The binder in this study covered a mostly helical surface of an Lsr2 DNA-binding domain-containing protein from Streptomycetaceae. Aromatic and aliphatic side chains from the helices and nearby loops shared that surface with glutamines, glutamates and arginines.

The target sequence was: MIQVPKIEGELDLEDVAAWCLRQKWLGITEQSPMYRNRDFFPQLLELYRTERARELRQEAEEAARRTELERRAAESRAAQQRAYEHQRLMRDMREWGRENGFFVGTRGRIPRKVINAYNEAKGIS

The starting design, a 76-residue minibinder, was: PPEDPGLSPAERRARRRRIRRAVIRLNLFAARWYLEQALAAAESGDPSTGLTPREARRMRRQLPAEIARVERLLRQ

A model of the two together, with the target as the first chain:
Amino acid sequence: MIQVPKIEGELDLEDVAAWCLRQKWLGITEQSPMYRNRDFFPQLLELYRTERARELRQEAEEAARRTELERRAAESRAAQQRAYEHQRLMRDMREWGRENGFFVGTRGRIPRKVINAYNEAKGIS
Amino acid sequence: PPEDPGLSPAERRARRRRIRRAVIRLNLFAARWYLEQALAAAESGDPSTGLTPREARRMRRQLPAEIARVERLLRQ
């Protein structure tokens, strides 16, 4: 679980006001006297502290989940690309080996001497 | 209010209590605010308020007690 600090100390009343408008269950509008005058009673300010901290924690957790999913997807795509490239390389080695006098089937393990000869011929380390 | 699935049943009950208390207090503060506006209108002497002199005198006499009652409820 991602830790988000509590909202402590002096509150920015503009942040409180904006938060209040977003909470449809509070029934505060731009015409509400408390909103217009920025005159928030202590229990509402305490509710803001607890509920806003909870929102920030939930947002951080959602962002972390999205980042982890993106990382896993990128890893999966990279692994698939490496596998595809490896398969192509194996086919190229078998074809080259047969063209260059080695006994190599269409499937199965490629002999090390074929691999070494291919790498040397293509300048691959 | 939006759900928080990470809360235990006890935490959920405590959250509901805090929310209900805040909403009740918000409504009481609004009620006091509007009573104070009505009293200010009665005290203004302004004919555009639509109050007769008799109505204004009655409101000036009665509204302070109503405001005080709401203030007592807010001190809980």

All structures and effects on binding described here were computed, and none has been tested by experiment. In each round, a script made one or two substitutions in the reference, the best design up to that point, and the variant was compared with it.

## Round 1: A22S

With A22S in place, the binder was predicted to bind the target about as before. The substitution added a small hydroxyl group to the binder's first helix. Neither the starting design nor the variant settled into a reliable position on the target, so there were no dependable contacts to compare. The starting design remained the reference.

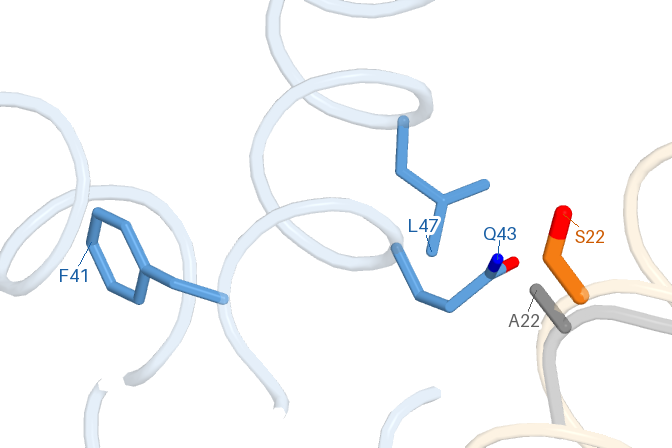
A22S is shown with target F41, Q43 and L47, with the old side chain in gray, the new one in orange and the target's residues in blue. Throughout, dashed lines are the polar contacts of just the one model drawn; the description keeps to bonds found in a majority of the models.

## Round 2: L7V and I19W

The model suggested that L7V and I19W together left affinity about where it was. One shortened a side chain in the binder's opening loop, and the other put a bulky aromatic ring on the first helix. The binding pose stayed uncertain, and neither was kept.

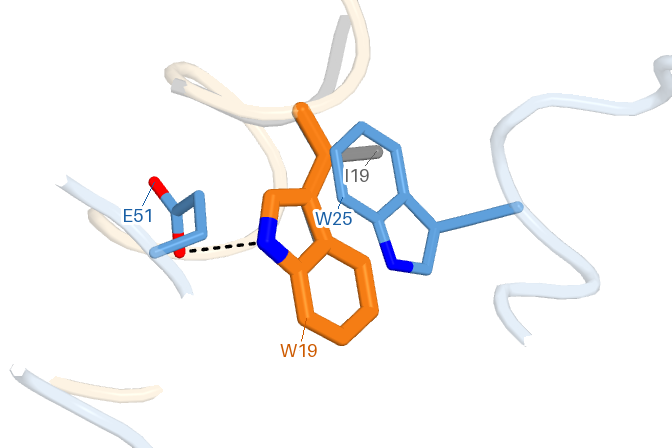
I19W is shown with target W25 and E51, with the old binder laid onto the new pose.

## Round 3: W33S

The W33S change seemed to do little for predicted binding. The new serine, farther along the first helix, rested against target P33, whereas the tryptophan had no reliable placement. A serine offers very little surface to bury, which may be why the contact brought no clear gain. The binder kept W33.

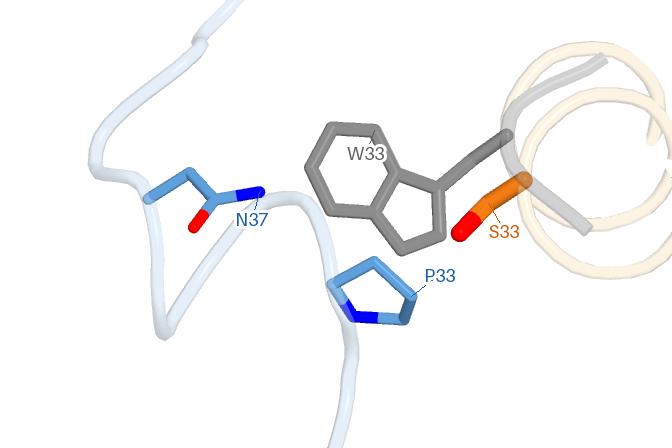
W33S is shown with target P33 and N37.

## Round 4: I19L and L26H

Once I19L and L26H were introduced, the binder was expected to bind more loosely. The first rearranged the branching of a hydrophobic side chain, and the second replaced one with a more polar ring. With no trustworthy pose on either side of the comparison, contacts could not explain the decline. Both were discarded.

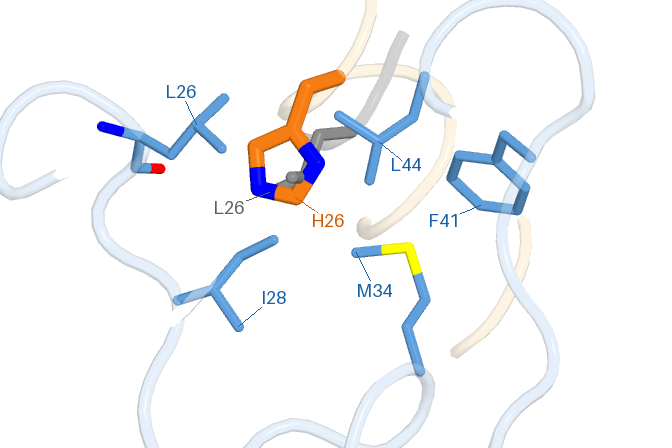
Binder substitution L26H is shown with the target's L26, I28, M34, F41 and L44.

## Round 5: F29W

F29W left modeled affinity roughly unchanged. The larger ring, on the first helix, lay against target P33, M34 and D39, where the phenylalanine had not been placed with confidence. Proline and methionine are reasonable partners for an aromatic ring, but these contacts did not translate into an advantage, and F29 stayed.

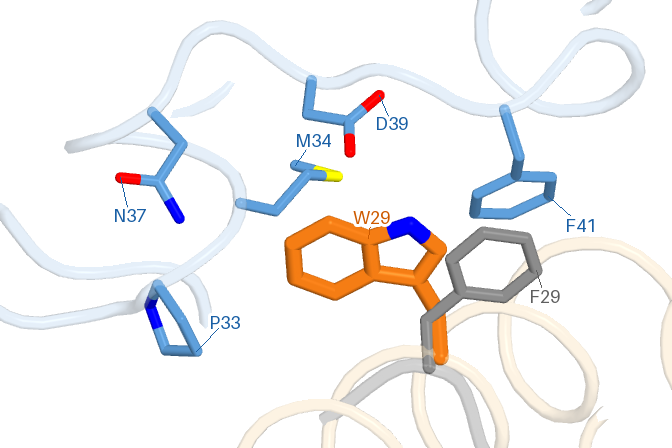
F29W is shown with target P33, M34, N37, D39 and F41.

## Round 6: E3D and R15I

The pairing of E3D and R15I appeared to hurt predicted binding. It shortened an acidic side chain in the opening loop and traded a positive charge on the first helix for a hydrophobic group. The pose was still unresolved, so the cause was unclear, and the reference stood.

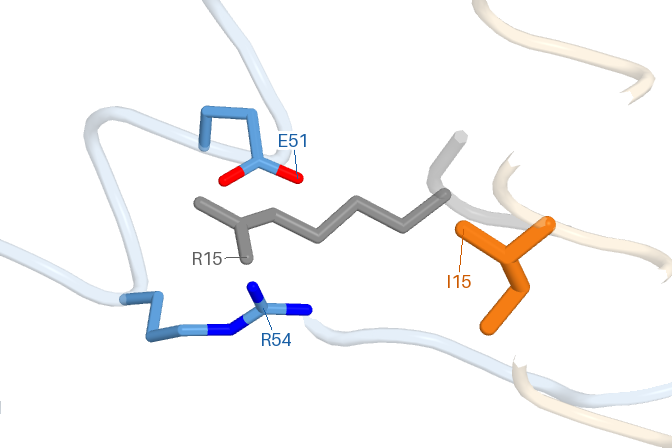
R15I is shown with target E51 and R54.

## Round 7: R15W and R25M

Carrying R15W and R25M, the binder was predicted to hold the target more loosely. Two arginines on the first helix had given way to hydrophobic residues, yet the added nonpolar surface produced no well-defined complex. There were no reliable contacts to account for the loss, and the pair was dropped.

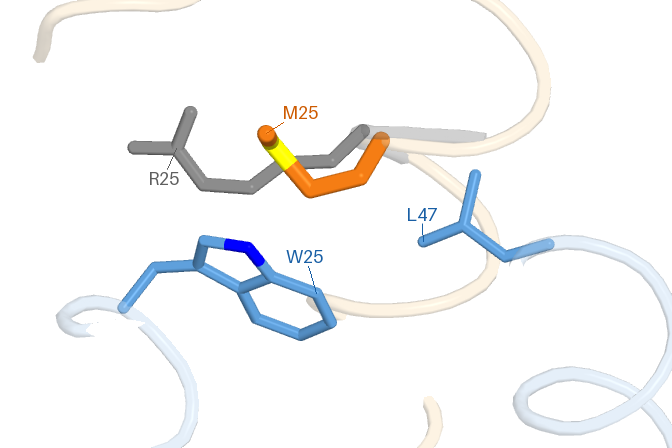
R25M is shown with target W25 and L47, with the old binder laid onto the new pose.

## Round 8: A22V and R25K

The model put affinity higher with A22V and R25K than without them. The binder now had a defined pose. Its V22 nestled among target F41, Q43, L44 and L47, while K25, about one helical turn away, lay against F41 and made a hydrogen bond to Q43.

Valine plausibly filled this largely hydrophobic patch better than alanine could. Lysine suited the rim, since its carbon chain can rest on an aromatic ring while its amine reaches a polar partner. The substitutions arrived together, so neither could claim the gain alone. This variant became the reference.

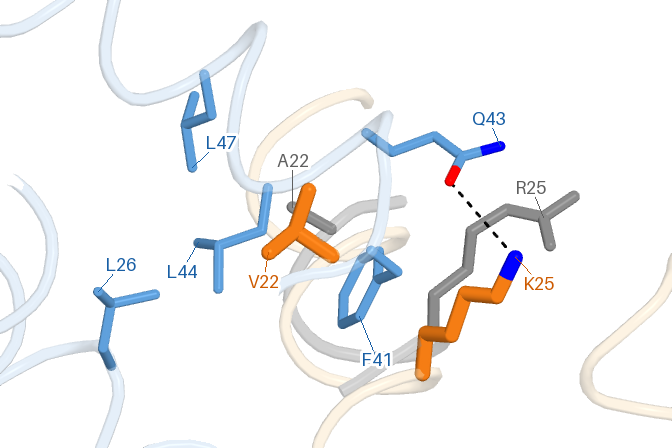
A22V and R25K are shown with target L26, F41, Q43, L44 and L47.

## Round 9: A65G

A65G seemed to make no difference to predicted binding. Position 65 sat on the binder's second helix and had no lasting contact with the target as either alanine or glycine. Glycine generally makes a helix less stable, but no cost was evident here. The reference was unchanged.

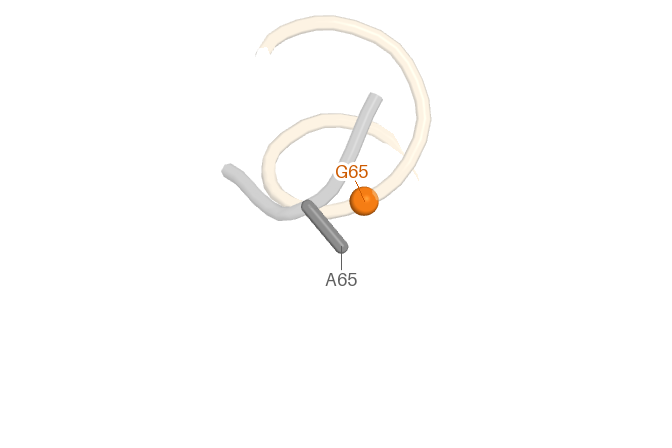
A65G is shown with no target residue close enough to be drawn.

## Round 10: P2Y and I19V

With P2Y and I19V, the binder was expected to bind far more loosely. In the reference, binder P2 only grazed target W25 and R54, while I19 pressed against W25 and L47. The variant lost its defined pose altogether.

Valine is one carbon shorter than isoleucine and may have fallen short of those hydrophobic partners. Replacing a rigid proline could also have disturbed the opening loop. The two effects could not be separated, and both substitutions were rejected.

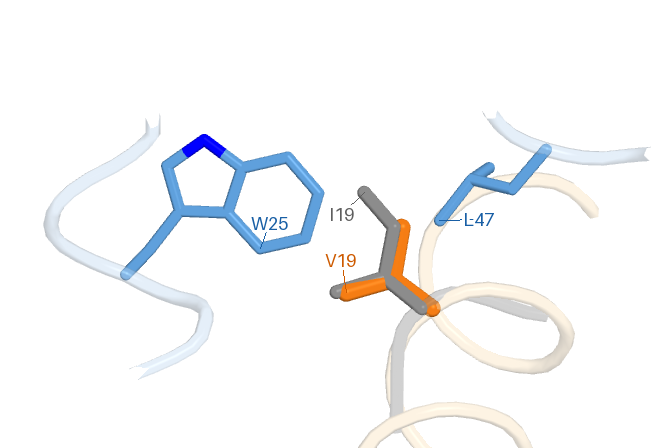
I19V is shown with target W25 and L47.

## Round 11: I19Q and K25R

The model suggested that I19Q and K25R lowered affinity. Binder Q19 still touched target W25 but no longer met L47. The restored arginine at binder position 25 lay against F41 and Q43 without making lysine's hydrogen bond.

Other contacts shifted too. Binder V23 picked up target W25 as P1 lost it, V22 let go of Q43, and D4 lost its salt bridge to target R57. A polar amide in a hydrophobic spot and a bulkier charged group at the rim were both plausible causes. The reference kept I19 and K25.

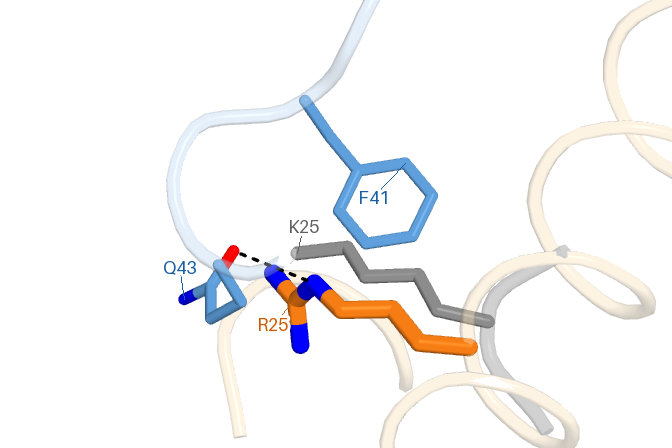
K25R is shown with target F41 and Q43.

## Round 12: R18Y and A65G

Together, R18Y and A65G appeared to help predicted binding. The arginine at position 18, on the first helix, had made no consistent contact. Tyrosine lay against target Q43 and L47 and formed a hydrogen bond with the backbone of Q43, putting both its ring and its polar character to use.

Binder G65 remained out of contact. Because A65G alone had been neutral on this same reference, the tyrosine was the likely source of the gain. Both substitutions went forward in the new reference.

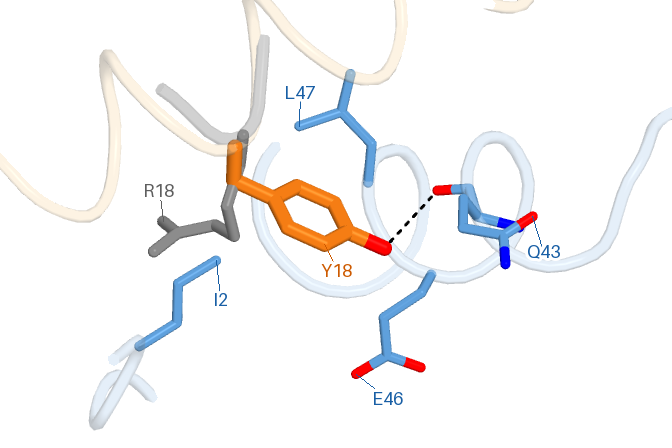
R18Y is shown with target I2, Q43, E46 and L47.

## Round 13: P1V and E3R

After P1V and E3R, the binder was predicted to bind much more weakly. Binder P1 had rested on target W25, and the backbone of E3 had made a hydrogen bond to target Q58. Their replacements barely brushed these partners, and binder K25 also lost its hydrogen bond to Q43.

Proline's ring stacks well against tryptophan, which valine may have failed to reproduce. The charge reversal also placed an arginine in a loop that ran near target R54 and R57. Either could have dislodged the loop, and neither was kept.

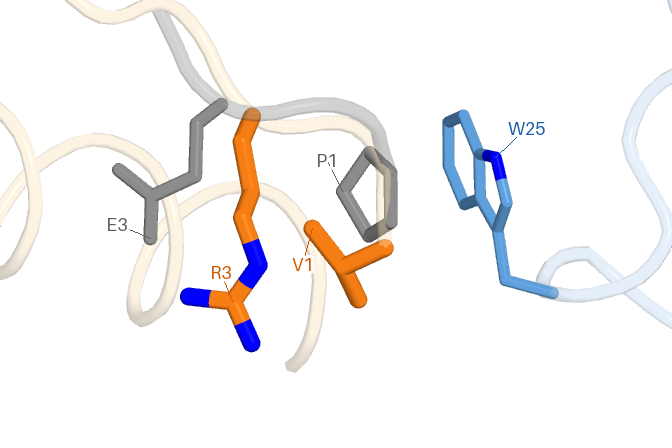
P1V and E3R are shown with target W25.

## Round 14: Y34R

Y34R left modeled affinity higher than before. Neither the tyrosine nor the arginine at this first-helix position made steady contact with the target, so the contacts did not explain the improvement. An indirect effect on the binder's own helices was possible but unproven. The variant became the reference.

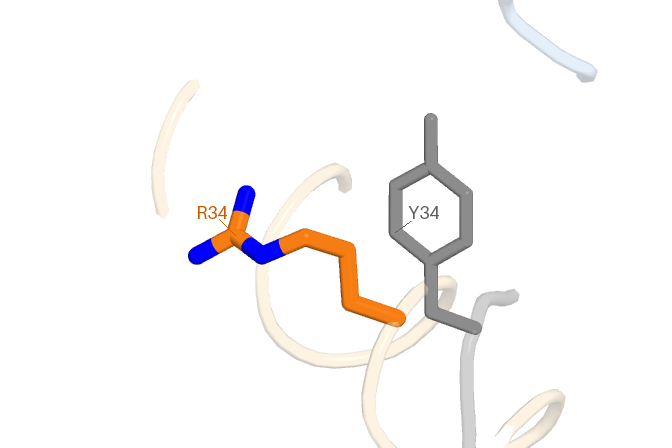
Y34R is shown with no target residue near enough to be drawn.

## Round 15: E3M and R15N

The combination of E3M and R15N seemed to hurt predicted binding badly. Binder R15 had formed a salt bridge with target E51 and lain alongside R54, despite their like charges, while the backbone of E3 held Q58. In the variant, the pose was no longer reliable.

Asparagine is short and neutral, so it could not replace the salt bridge. Methionine removed a negative charge from the loop near the target's arginines. Either loss may have mattered, and the reference stood.

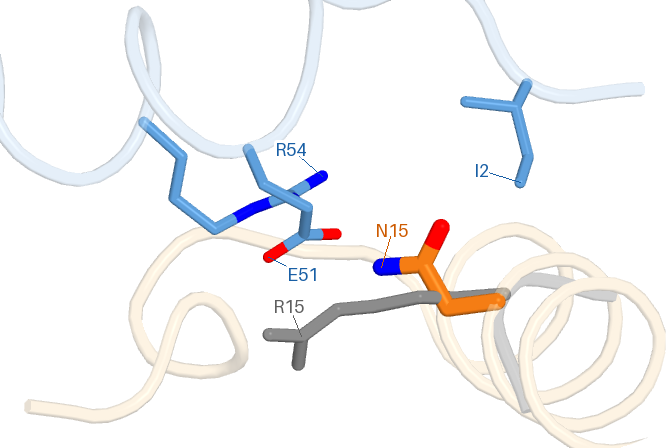
R15N is shown with target I2, E51 and R54, with the variant laid onto the earlier design's pose.

## Round 16: R15K and Y18N

Given R15K and Y18N, the binder was expected to hold the target far less tightly. Binder K15 preserved the salt bridge to target E51 and stayed near the positive charge of R54, but no longer nestled against it. Binder N18 only grazed L47, giving up tyrosine's contacts with Q43. In the loop, P2 gained contact with target R54 while D4 lost its salt bridge to that residue.

Keeping the charge at position 15 was therefore not enough to protect this variant. The smaller side chains probably left too little surface in contact, though their shares of the loss were unknown. Both were discarded.

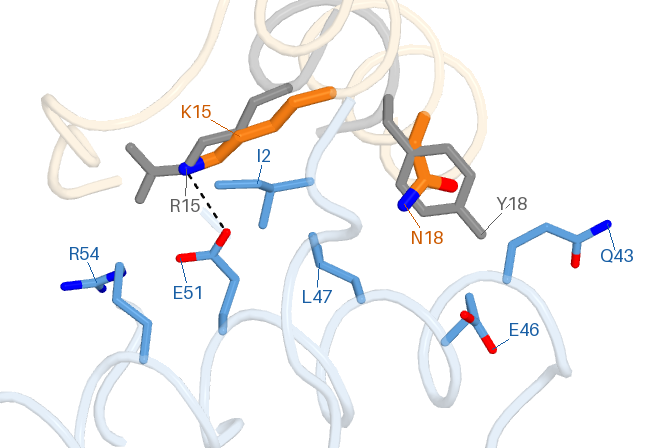
R15K and Y18N are shown with target I2, Q43, E46, L47, E51 and R54.

## Round 17: Y18R and F29Q

The model suggested that Y18R and F29Q cut affinity sharply. Arginine at position 18 lost tyrosine's hold on target Q43 and L47 and brought a positive charge close to R54. Binder F29 had lain against target M34 and F41, whereas glutamine found no steady partner.

Binder V22 and K25 also came away from F41, and K25 now touched Q43 without a hydrogen bond. Binder D4 gained contact and a hydrogen bond with Q58, but this did not compensate. Removing both aromatic rings likely loosened the helix's seat on the hydrophobic patch, and the variant was rejected.

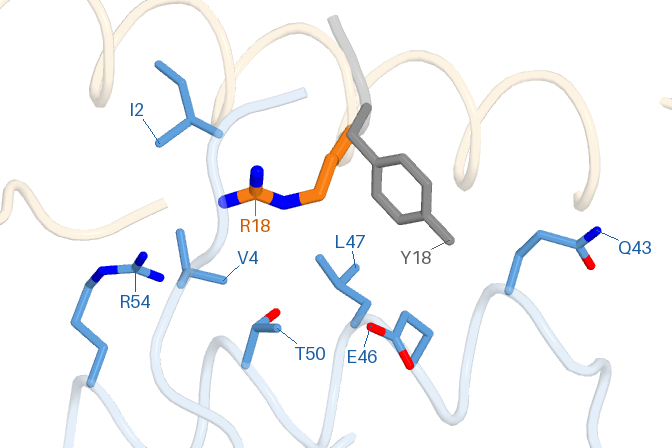
Y18R is shown with target I2, V4, Q43, E46, L47, T50 and R54.

## Round 18: K25F

The K25F change appeared to do considerable harm to predicted binding. Phenylalanine lay against target F41 and Q43, but its ring could not make lysine's hydrogen bond to Q43. As a lone substitution, it suggested that this rim position needed a well-placed polar tip and that hydrophobic contact was not enough. K25 stayed.

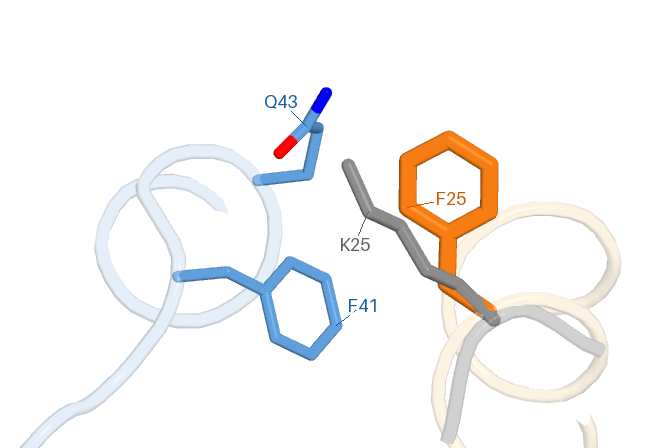
K25F is shown with target F41 and Q43.

## The final design and what the target favored

The best design was the reference from round 14, carrying R18Y, A22V, R25K, Y34R and A65G. It was predicted to bind far better than the starting design, with a confidently modeled interface.

Its sequence was: PPEDPGLSPAERRARRRYIRRVVIKLNLFAARWRLEQALAAAESGDPSTGLTPREARRMRRQLPGEIARVERLLRQ

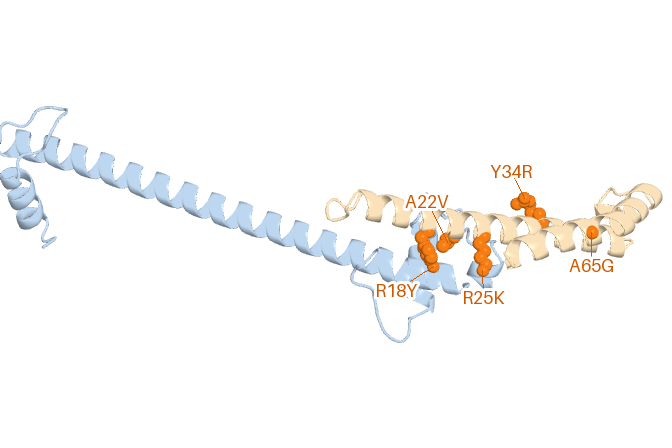
The whole final complex is shown with the target in pale blue, the binder in pale orange and the side chains that differ from the start as orange spheres.

The predictions favored a hydrophobic stripe along the binder's first helix. Isoleucine at 19 met target W25 and L47, and valine at 22 sat among F41, Q43, L44 and L47. Binder L26 covered the target's L26, I28, M34 and F41, while F29 met M34 and F41. Binder W33 reached target P33, although serine at 33 and tryptophan at 29 had each been neutral in the starting design.

Along the edge of that stripe, the models preferred side chains that combined packing with a polar interaction. These were tyrosine at 18 for the backbone of target Q43, lysine at 25 for Q43 and F41, and arginine at 15 for E51 and R54. Binder E11 and A14 added contact with target I2. The opening loop was favored with its proline and acidic residues intact: P1 on target W25, the backbone of E3 bonded to Q58, and D4 paired with R54 and R57.

The predictions argued against shrinking the stripe's residues or making them polar, adding positive charge near the target's arginines, and replacing K25 with a plain aromatic ring. Only the last was tested in isolation, so the other warnings rested on paired substitutions.